Researcher: A tyrosine on a helix of the target, a glutaredoxin domain-containing protein from Macrostomum lignano, sits where the CDR1 and CDR3 loops of our nanobody meet.

The target sequence is: MSLRIFVSSTSGSMKIKEQQAYIKRILDGLGLAYEEIDISDPKNAEAKAEMQEAAKTHSKSVVPPHLLRDNNYIGDGQDFYDAVEDDNIEVFLQVPGAKEKKIEPLEKGGSDENDTEKVPQD

The starting binder is: QVQLVESGGGLVQAGDSLRLSCAASGRFVDLLDMGWFRQAPGKERERVASINDDGSSTDYADSVKGRFTISRDNAKRTLYLQMNTLKPEDTAVYYCAAWGPFMKDYWGQGTQVTVSS

Backbone model:
């Protein structure tokens, strides 16, 4: 039931560092608990190997970032971004109780209670 | 699902001021960098100004420094461009844009600004 994000603090790519920060900001904004695993830290060698094997099994590069829940591979940074764009991030992250809503518009009833996307026709 | 809608364009005379607005929607749009771009007839689209997600860092094209000011209000999900001392050379379609650290950019439909001499 634990969400883990795998990152590299020593990455030479500014793009990768920015992607890692973006993902963490979204996870924080969702109020989700997660564990950050820095694969450049020797203490994380077993977790790094787990992540690399999972990424390879799913035909992905081993380059961070990657997300796992327990021992299930969720996806890489691009998969995360695609889920955000599709308004499907809770399902993608396998949040307990999350329900798929890709076919219908986002709906949150009530116009004056933070439910602005499901407003009756203007 | 980021959508951007510009407003505030129009026809003005040289020396006038104009303020453009961009209404942004999307669940995490406040985490994106944003900016204004413009495209004059027969020219390539060019960056006018950019602002990072929390508004602490801005950058301007040399041609607009000192005349244009970019700002954002994340509570209202709105990006602004205050355009002072307008010149005929500022005539263009102005586009609102948003981007993050991934390959996808988001663009509005554009608003026409025409500056007559």
């Amino acid at each position: 039931m634990s969400l883990r994000i795998f990152v590299s603090s020593t990455s030479g790519s500014m793009k990768i560092k920015e992607q890692q920060a973006y993902i963490k900001r979204i996870l924080d904004g969702l109020g989700l608990a997660y564990e950050e695993i820095d694969i450049s830290d020797p203490k994380n060698a077993e977790a790094k190997a787990e992540m690399q094997e999972a990424a390879k099994t799913h035909s992905k590069s081993v380059v961070p970032p990657h997300l796992l829940r327990d021992n299930n591979y969720i996806g890489d940074g691009q998969d995360f971004y695609d889920a955000v764009e599709d308004d499907n991030i809770e399902v993608f992250l396998q949040v307990p109780g999350a329900k798929e809503k890709k076919i219908e518009p986002l709906e949150k009833g009530g116009s004056d209670e933070n439910d602005t996307e499901k407003v009756p026709q203007d | 699902q980021v959508q951007l809608v510009e407003s505030g364009g129009g026809l003005v005379q040289a020396g006038d001021s104009l303020r453009l607005s961009c209404a942004a929607s999307g669940r995490f749009v406040d985490l994106l960098d944003m900016g204004w771009f413009r495209q004059a007839p027969g020219k390539e689209r060019e960056r006018v100004a950019s602002i990072n997600d929390d508004g602490s860092s801005t950058d301007y094209a040399d041609s607009v420094k000192g005349r244009f000011t970019i700002s954002r209000d994340n509570a209202k999900r709105t990006l602004y461009l205050q355009m002072n001392t307008l010149k005929p050379e500022d005539t263009a379609v102005y586009y609102c844009a948003a981007w993050g650290p991934f390959m996808k950019d988001y663009w509005g439909q554009g608003t026409q600004v025409t500056v007559s001499s």

Modeller: That is target Tyr22, numbering each chain sequentially rather than by an antibody scheme. All structures and outcomes here are computed predictions, not laboratory measurements. Each trial is compared with the parent sequence, meaning the best design so far.

Researcher: Does Phe102→Trp in the binder's CDR3 help or hurt?

Modeller: Neither, by prediction, so the parent sequence stays. Phenylalanine lies against target Gln19, Tyr22, Gly77, Gln78 and Tyr81. The larger tryptophan covers much the same patch in a shifted pose, but loses Gln78.

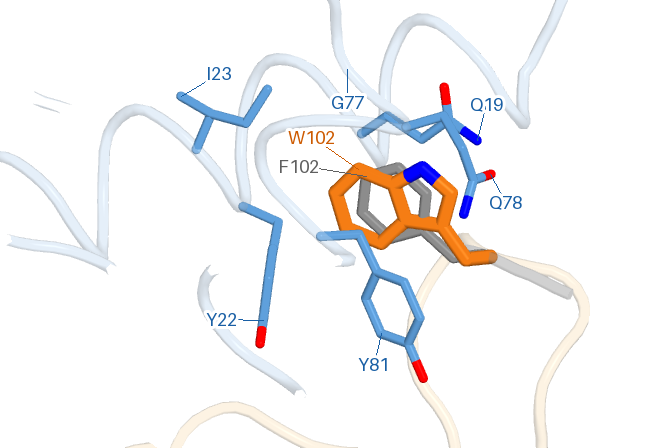
Phe102→Trp, with the old side chain gray, the new one orange, and target residues including Gln19, Tyr22 and Tyr81 blue. These views use one predicted model apiece and draw its polar contacts as dashes; the text goes by what most predictions agree on, which may be fewer bonds.

Researcher: How does Pro101→Phe, next door, compare with the parent sequence in affinity?

Modeller: It is predicted to fall far short. Proline nestles against target Glu18, Gln19 and Tyr22, with a backbone hydrogen bond to Gln19. With phenylalanine, the binder cannot be placed reliably, which suggests this spot suits a compact, rigid residue.

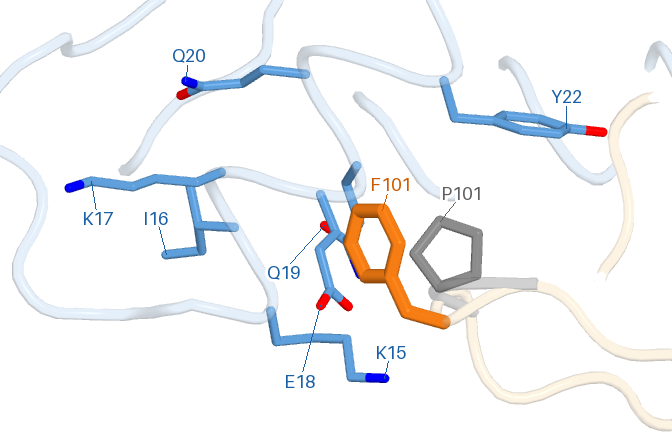
Pro101→Phe laid onto the earlier design's pose, near target Glu18, Gln19 and Tyr22.

Researcher: What does Phe102→Trp/Met103→Pro in CDR3 do to affinity?

Modeller: It raises predicted affinity, and both swaps enter the parent sequence. The pose shifts, and Trp102 trades target Gln78 for Ile23. Neither methionine nor proline at 103 touches the target steadily. Since tryptophan alone is neutral, proline seems to contribute, perhaps by shaping the loop, though it may need the tryptophan beside it.

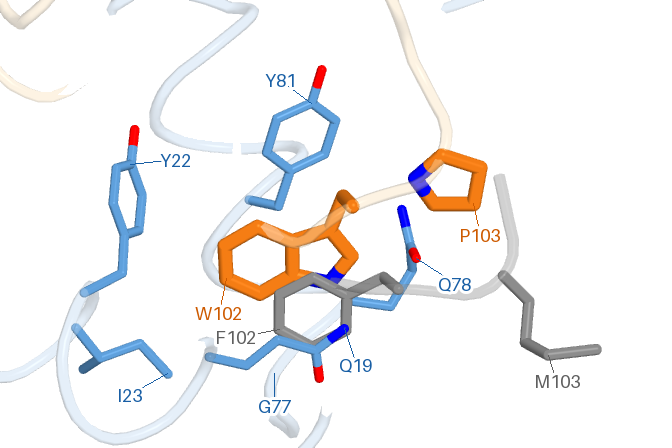
Phe102→Trp/Met103→Pro, with target Gln19, Tyr22, Ile23 and Tyr81.

Researcher: If we introduce Asp53→Trp in CDR2, should the binder improve?

Modeller: Yes, improvement is expected, and the swap is kept. Aspartate forms a salt bridge with target Arg25, whereas tryptophan rests against it. Arginine's flat, charged end pairs well with aromatic rings, which may explain the gain. The pose also moves, bringing binder Phe28 onto target Ile89 and binder Leu32 onto target Tyr22.

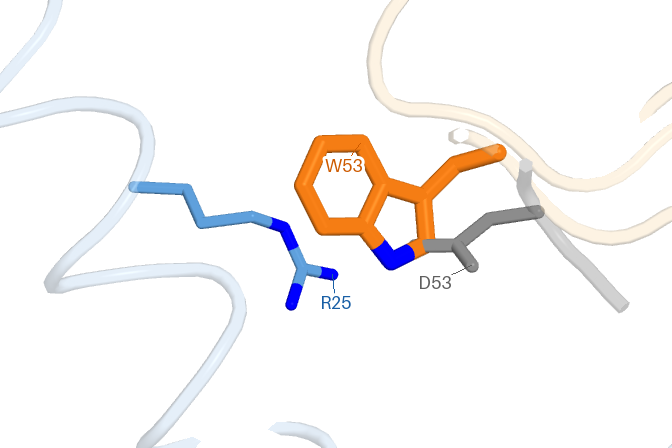
Asp53→Trp beside target Arg25.

Researcher: Does Leu32→Ile in CDR1 help or hurt?

Modeller: Neither, in the model, so leucine stays. These equally sized hydrophobic side chains both meet target Tyr22. A backbone hydrogen bond appears between binder Leu31 and target Arg25, without evident benefit.

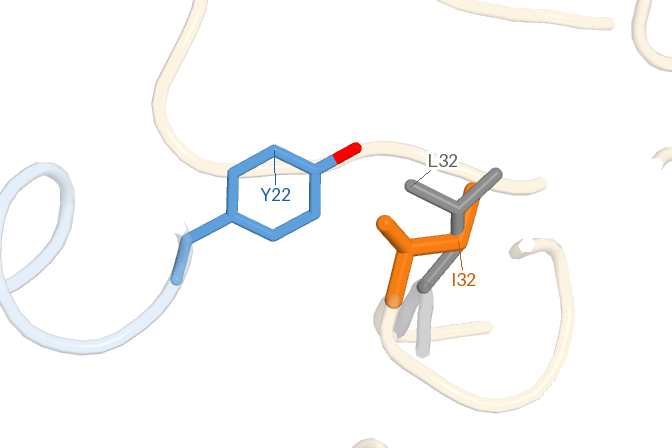
Leu32→Ile beside target Tyr22.

Researcher: How does Arg27→Lys in CDR1 compare with the parent sequence?

Modeller: Its predicted affinity falls short. Arginine makes salt bridges with target Asp87 and Glu90, while lysine keeps only Glu90. The charge is unchanged, so arginine's broad, forked tip probably matters for spanning these acids.

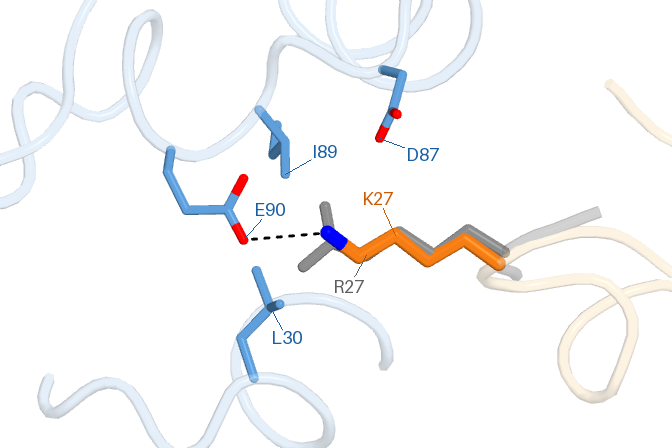
Arg27→Lys, with target Asp87 and Glu90.

Researcher: What does Ser57→Tyr in CDR2 do to affinity?

Modeller: It leaves computed affinity about the same, and serine stays. Neither side chain has a lasting contact with the target. Elsewhere, binder Trp107 gains a hydrogen bond to the backbone of target Glu117, to little apparent effect.

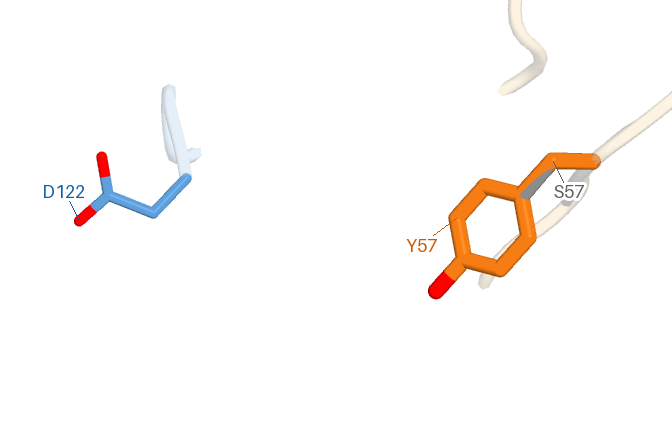
Ser57→Tyr, with target Asp122.

Researcher: Should we expect an improvement from Trp53→Glu?

Modeller: No, expect a decline. Glutamate restores a salt bridge to target Arg25, but the ring's packing goes, and binder Leu32 loses target Tyr22. Both acids fare worse than tryptophan here, suggesting that covering this arginine is worth more than pairing with its charge.

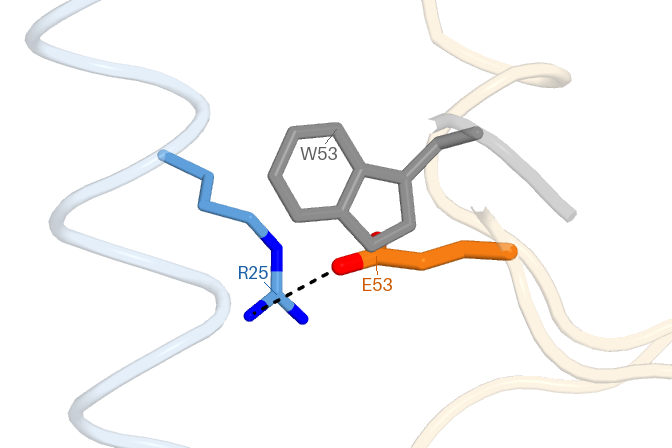
Trp53→Glu beside target Arg25.

Researcher: Does Arg27→Tyr help or hurt?

Modeller: It hurts badly in the prediction. A neutral ring cannot replace the salt bridges to target Asp87 and Glu90. That is a plausible cause, although the variant's pose is too uncertain to read contacts from.

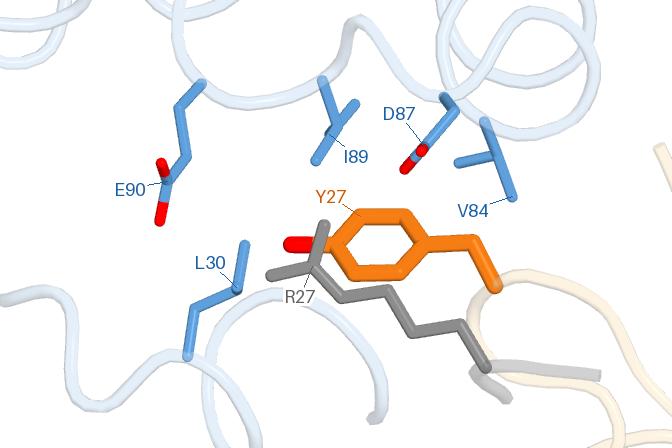
Arg27→Tyr, with target Val84, Asp87 and Glu90.

Researcher: How does Arg27→Met measure up against the parent sequence?

Modeller: Its modelled affinity is far lower, so arginine remains. Methionine is long and flexible but uncharged, and it finds no stable contact in place of the bridges to target Asp87 and Glu90. Given the milder loss with lysine, positive charge appears to come first here, then shape.

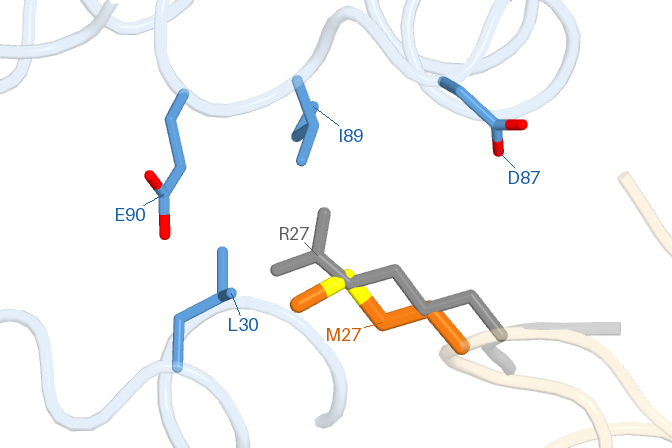
Arg27→Met, with target Asp87, Ile89 and Glu90.

Researcher: What does Leu32→Phe do to affinity?

Modeller: It sharply reduces predicted affinity. Phenylalanine touches target Tyr22 just as leucine does, so the contacts do not explain the loss. Since isoleucine is tolerated, the ring may be too bulky.

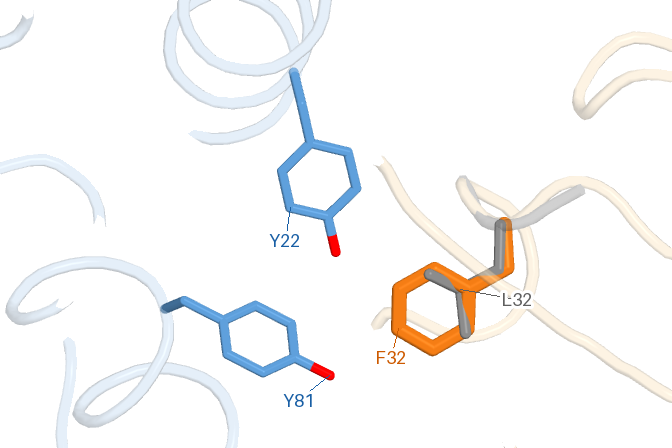
Leu32→Phe, with target Tyr22 and Tyr81.

Researcher: If we introduce Gly100→Pro in CDR3, should the binder improve?

Modeller: Yes, a gain is expected, and proline joins the parent sequence. Glycine has no steady partner, whereas proline sits against target Tyr81 and may also stiffen the loop. Binder Trp102 gains target Gln78, and binder Lys104 forms a salt bridge with target Glu85. The gain comes despite binder Arg27 now lying near the like charge of target Lys101.

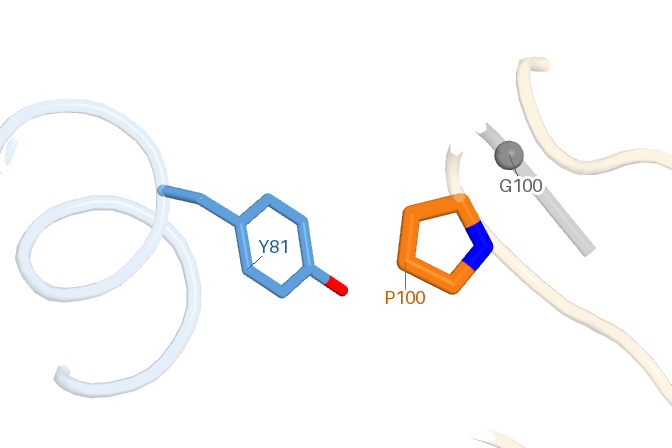
Gly100→Pro beside target Tyr81.

Researcher: Does Asp30→Asn in CDR1 help or hurt?

Modeller: Neither, as computed, so aspartate stays. The pose shifts, but neither residue engages the target consistently, and the charge here seems unimportant.

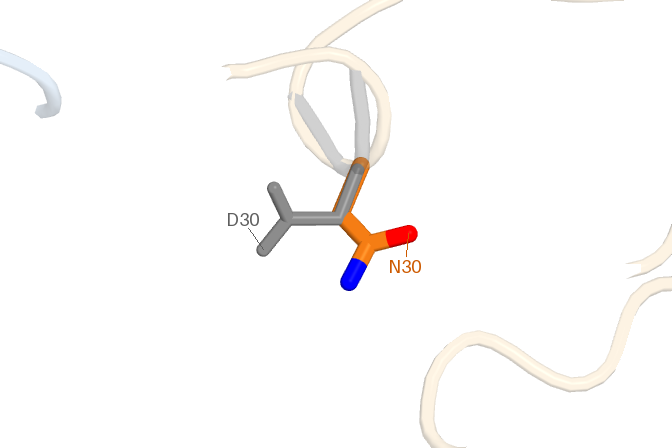
Asp30→Asn, with no target residue close enough to be drawn.

Researcher: How does Pro101→Ala compare with the parent sequence?

Modeller: It is predicted to bind less well. Proline's contacts with target Glu18, Gln19 and Tyr22 give way to a backbone hydrogen bond with target Lys15. In the altered pose, binder Pro100 takes over Glu18 and Gln19, but binder Trp102 loses target Tyr22 and Ile23. Pro101 may therefore help seat the tryptophan.

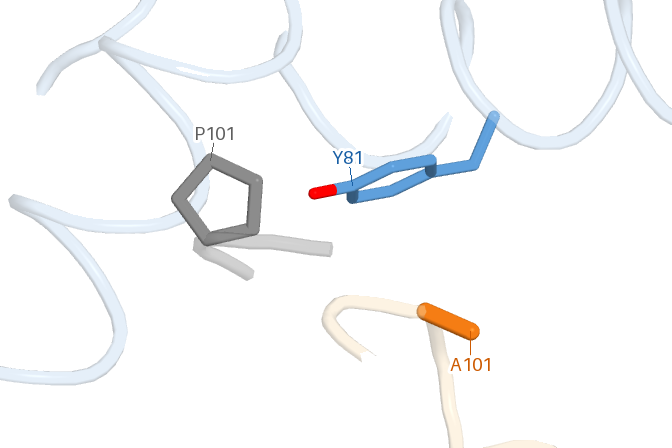
Pro101→Ala, with the old binder laid onto the new pose near target Tyr81.

Researcher: What does Tyr106→Phe in CDR3 do to affinity?

Modeller: Predicted affinity hardly changes, and tyrosine stays. Removing the hydroxyl removes hydrogen bonds to target Tyr81 and Glu85, and the ring only grazes Tyr81 in a shifted pose. Those bonds may be worth little more than bonds to water.

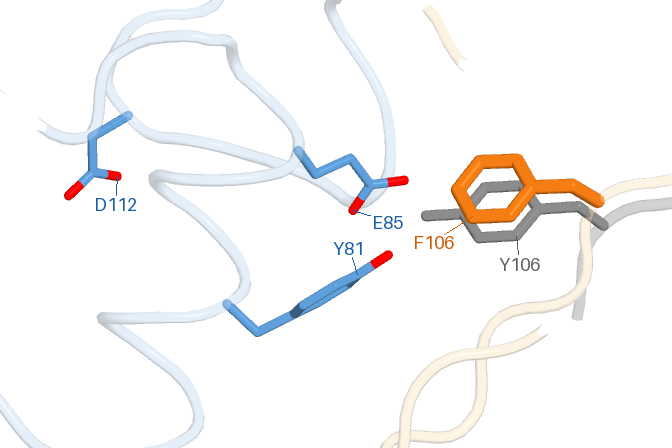
Tyr106→Phe, with target Tyr81 and Glu85.

Researcher: Should Pro103→His improve the binder?

Modeller: No, a decline is expected. Neither residue holds a contact with the target, and a new backbone hydrogen bond from binder Leu31 to target Arg25 does not explain a loss. The result fits the idea that this proline works by restraining CDR3.

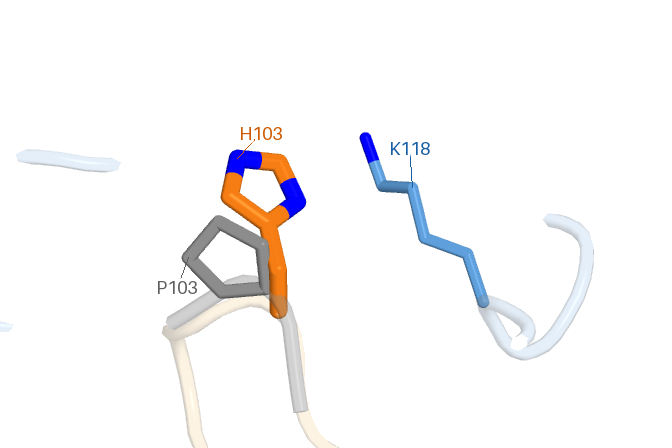
Pro103→His, with target Lys118.

Researcher: Does Asp59→Glu in CDR2 help or hurt?

Modeller: Neither, by prediction, so the parent sequence is unchanged. The swap lengthens the side chain and keeps its charge, and neither acid settles against the target.

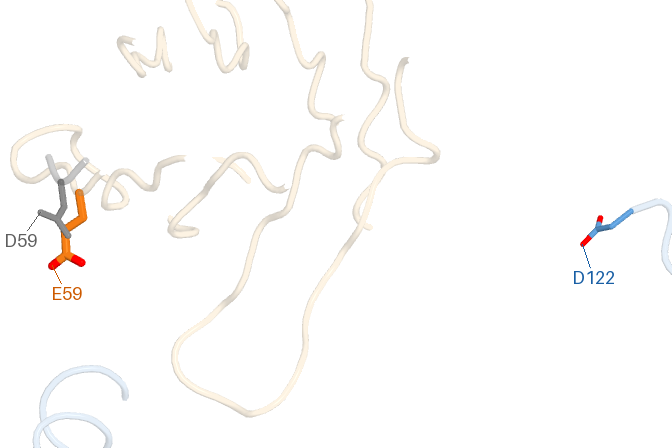
Asp59→Glu, with target Asp122.

Researcher: How does Phe28→Leu in CDR1 compare in affinity?

Modeller: It falls far below the parent sequence in the model. Phenylalanine occupies a hydrophobic patch around target Ile26, Leu30 and Val84. With leucine, no trustworthy pose emerges. The patch seems to need the ring's size and shape as well as its hydrophobicity.

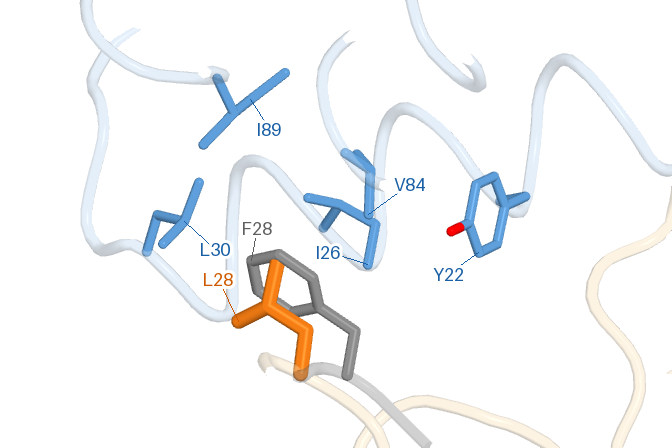
Phe28→Leu, with target Ile26, Leu30, Val84 and Ile89.

Researcher: What does Leu31→His in CDR1 do to affinity?

Modeller: It raises predicted affinity, and the swap is kept. Histidine preserves leucine's packing against target Tyr22, Arg25 and Ile26, and adds backbone and side-chain hydrogen bonds to Arg25. The backbone bond also appears in variants that do not improve, so the polar ring is the likelier source of the gain.

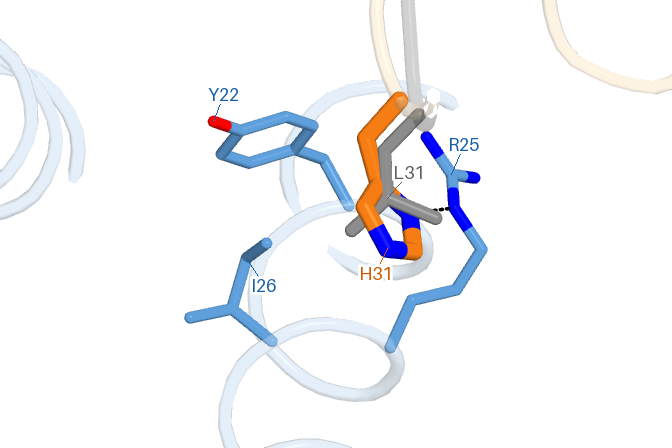
Leu31→His, with target Tyr22, Arg25 and Ile26.

Researcher: Which design is best overall?

Modeller: The one carrying Leu31→His/Asp53→Trp/Gly100→Pro/Phe102→Trp/Met103→Pro. It is predicted to bind far better than the starting binder, and its interface is modelled with confidence.

Its sequence is: QVQLVESGGGLVQAGDSLRLSCAASGRFVDHLDMGWFRQAPGKERERVASINWDGSSTDYADSVKGRFTISRDNAKRTLYLQMNTLKPEDTAVYYCAAWPPWPKDYWGQGTQVTVSS

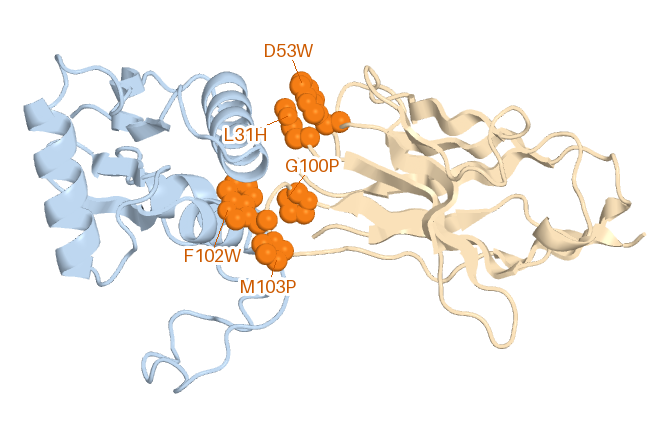
The whole final complex, with the target pale blue, the binder pale orange, and side chains that differ from the start as orange spheres.

Researcher: What does this target want from a binder?

Modeller: In CDR1, the predictions favor arginine at 27 to span target Asp87 and Glu90, phenylalanine at 28 for the hydrophobic patch, and histidine at 31 to combine packing with hydrogen bonding to target Arg25. In CDR2, they favor tryptophan at 53 against that same arginine. In CDR3, they favor prolines at 100, 101 and 103 around an aromatic residue at 102, here tryptophan, which reaches the helices bearing target Tyr22 and Tyr81.

They argue against an uncharged residue at binder position 27, leucine at 28, a bulky ring at 32, an acid at 53, and replacing Pro101 or Pro103. The swaps tried at binder positions 30, 57, 59 and 106 make little predicted difference.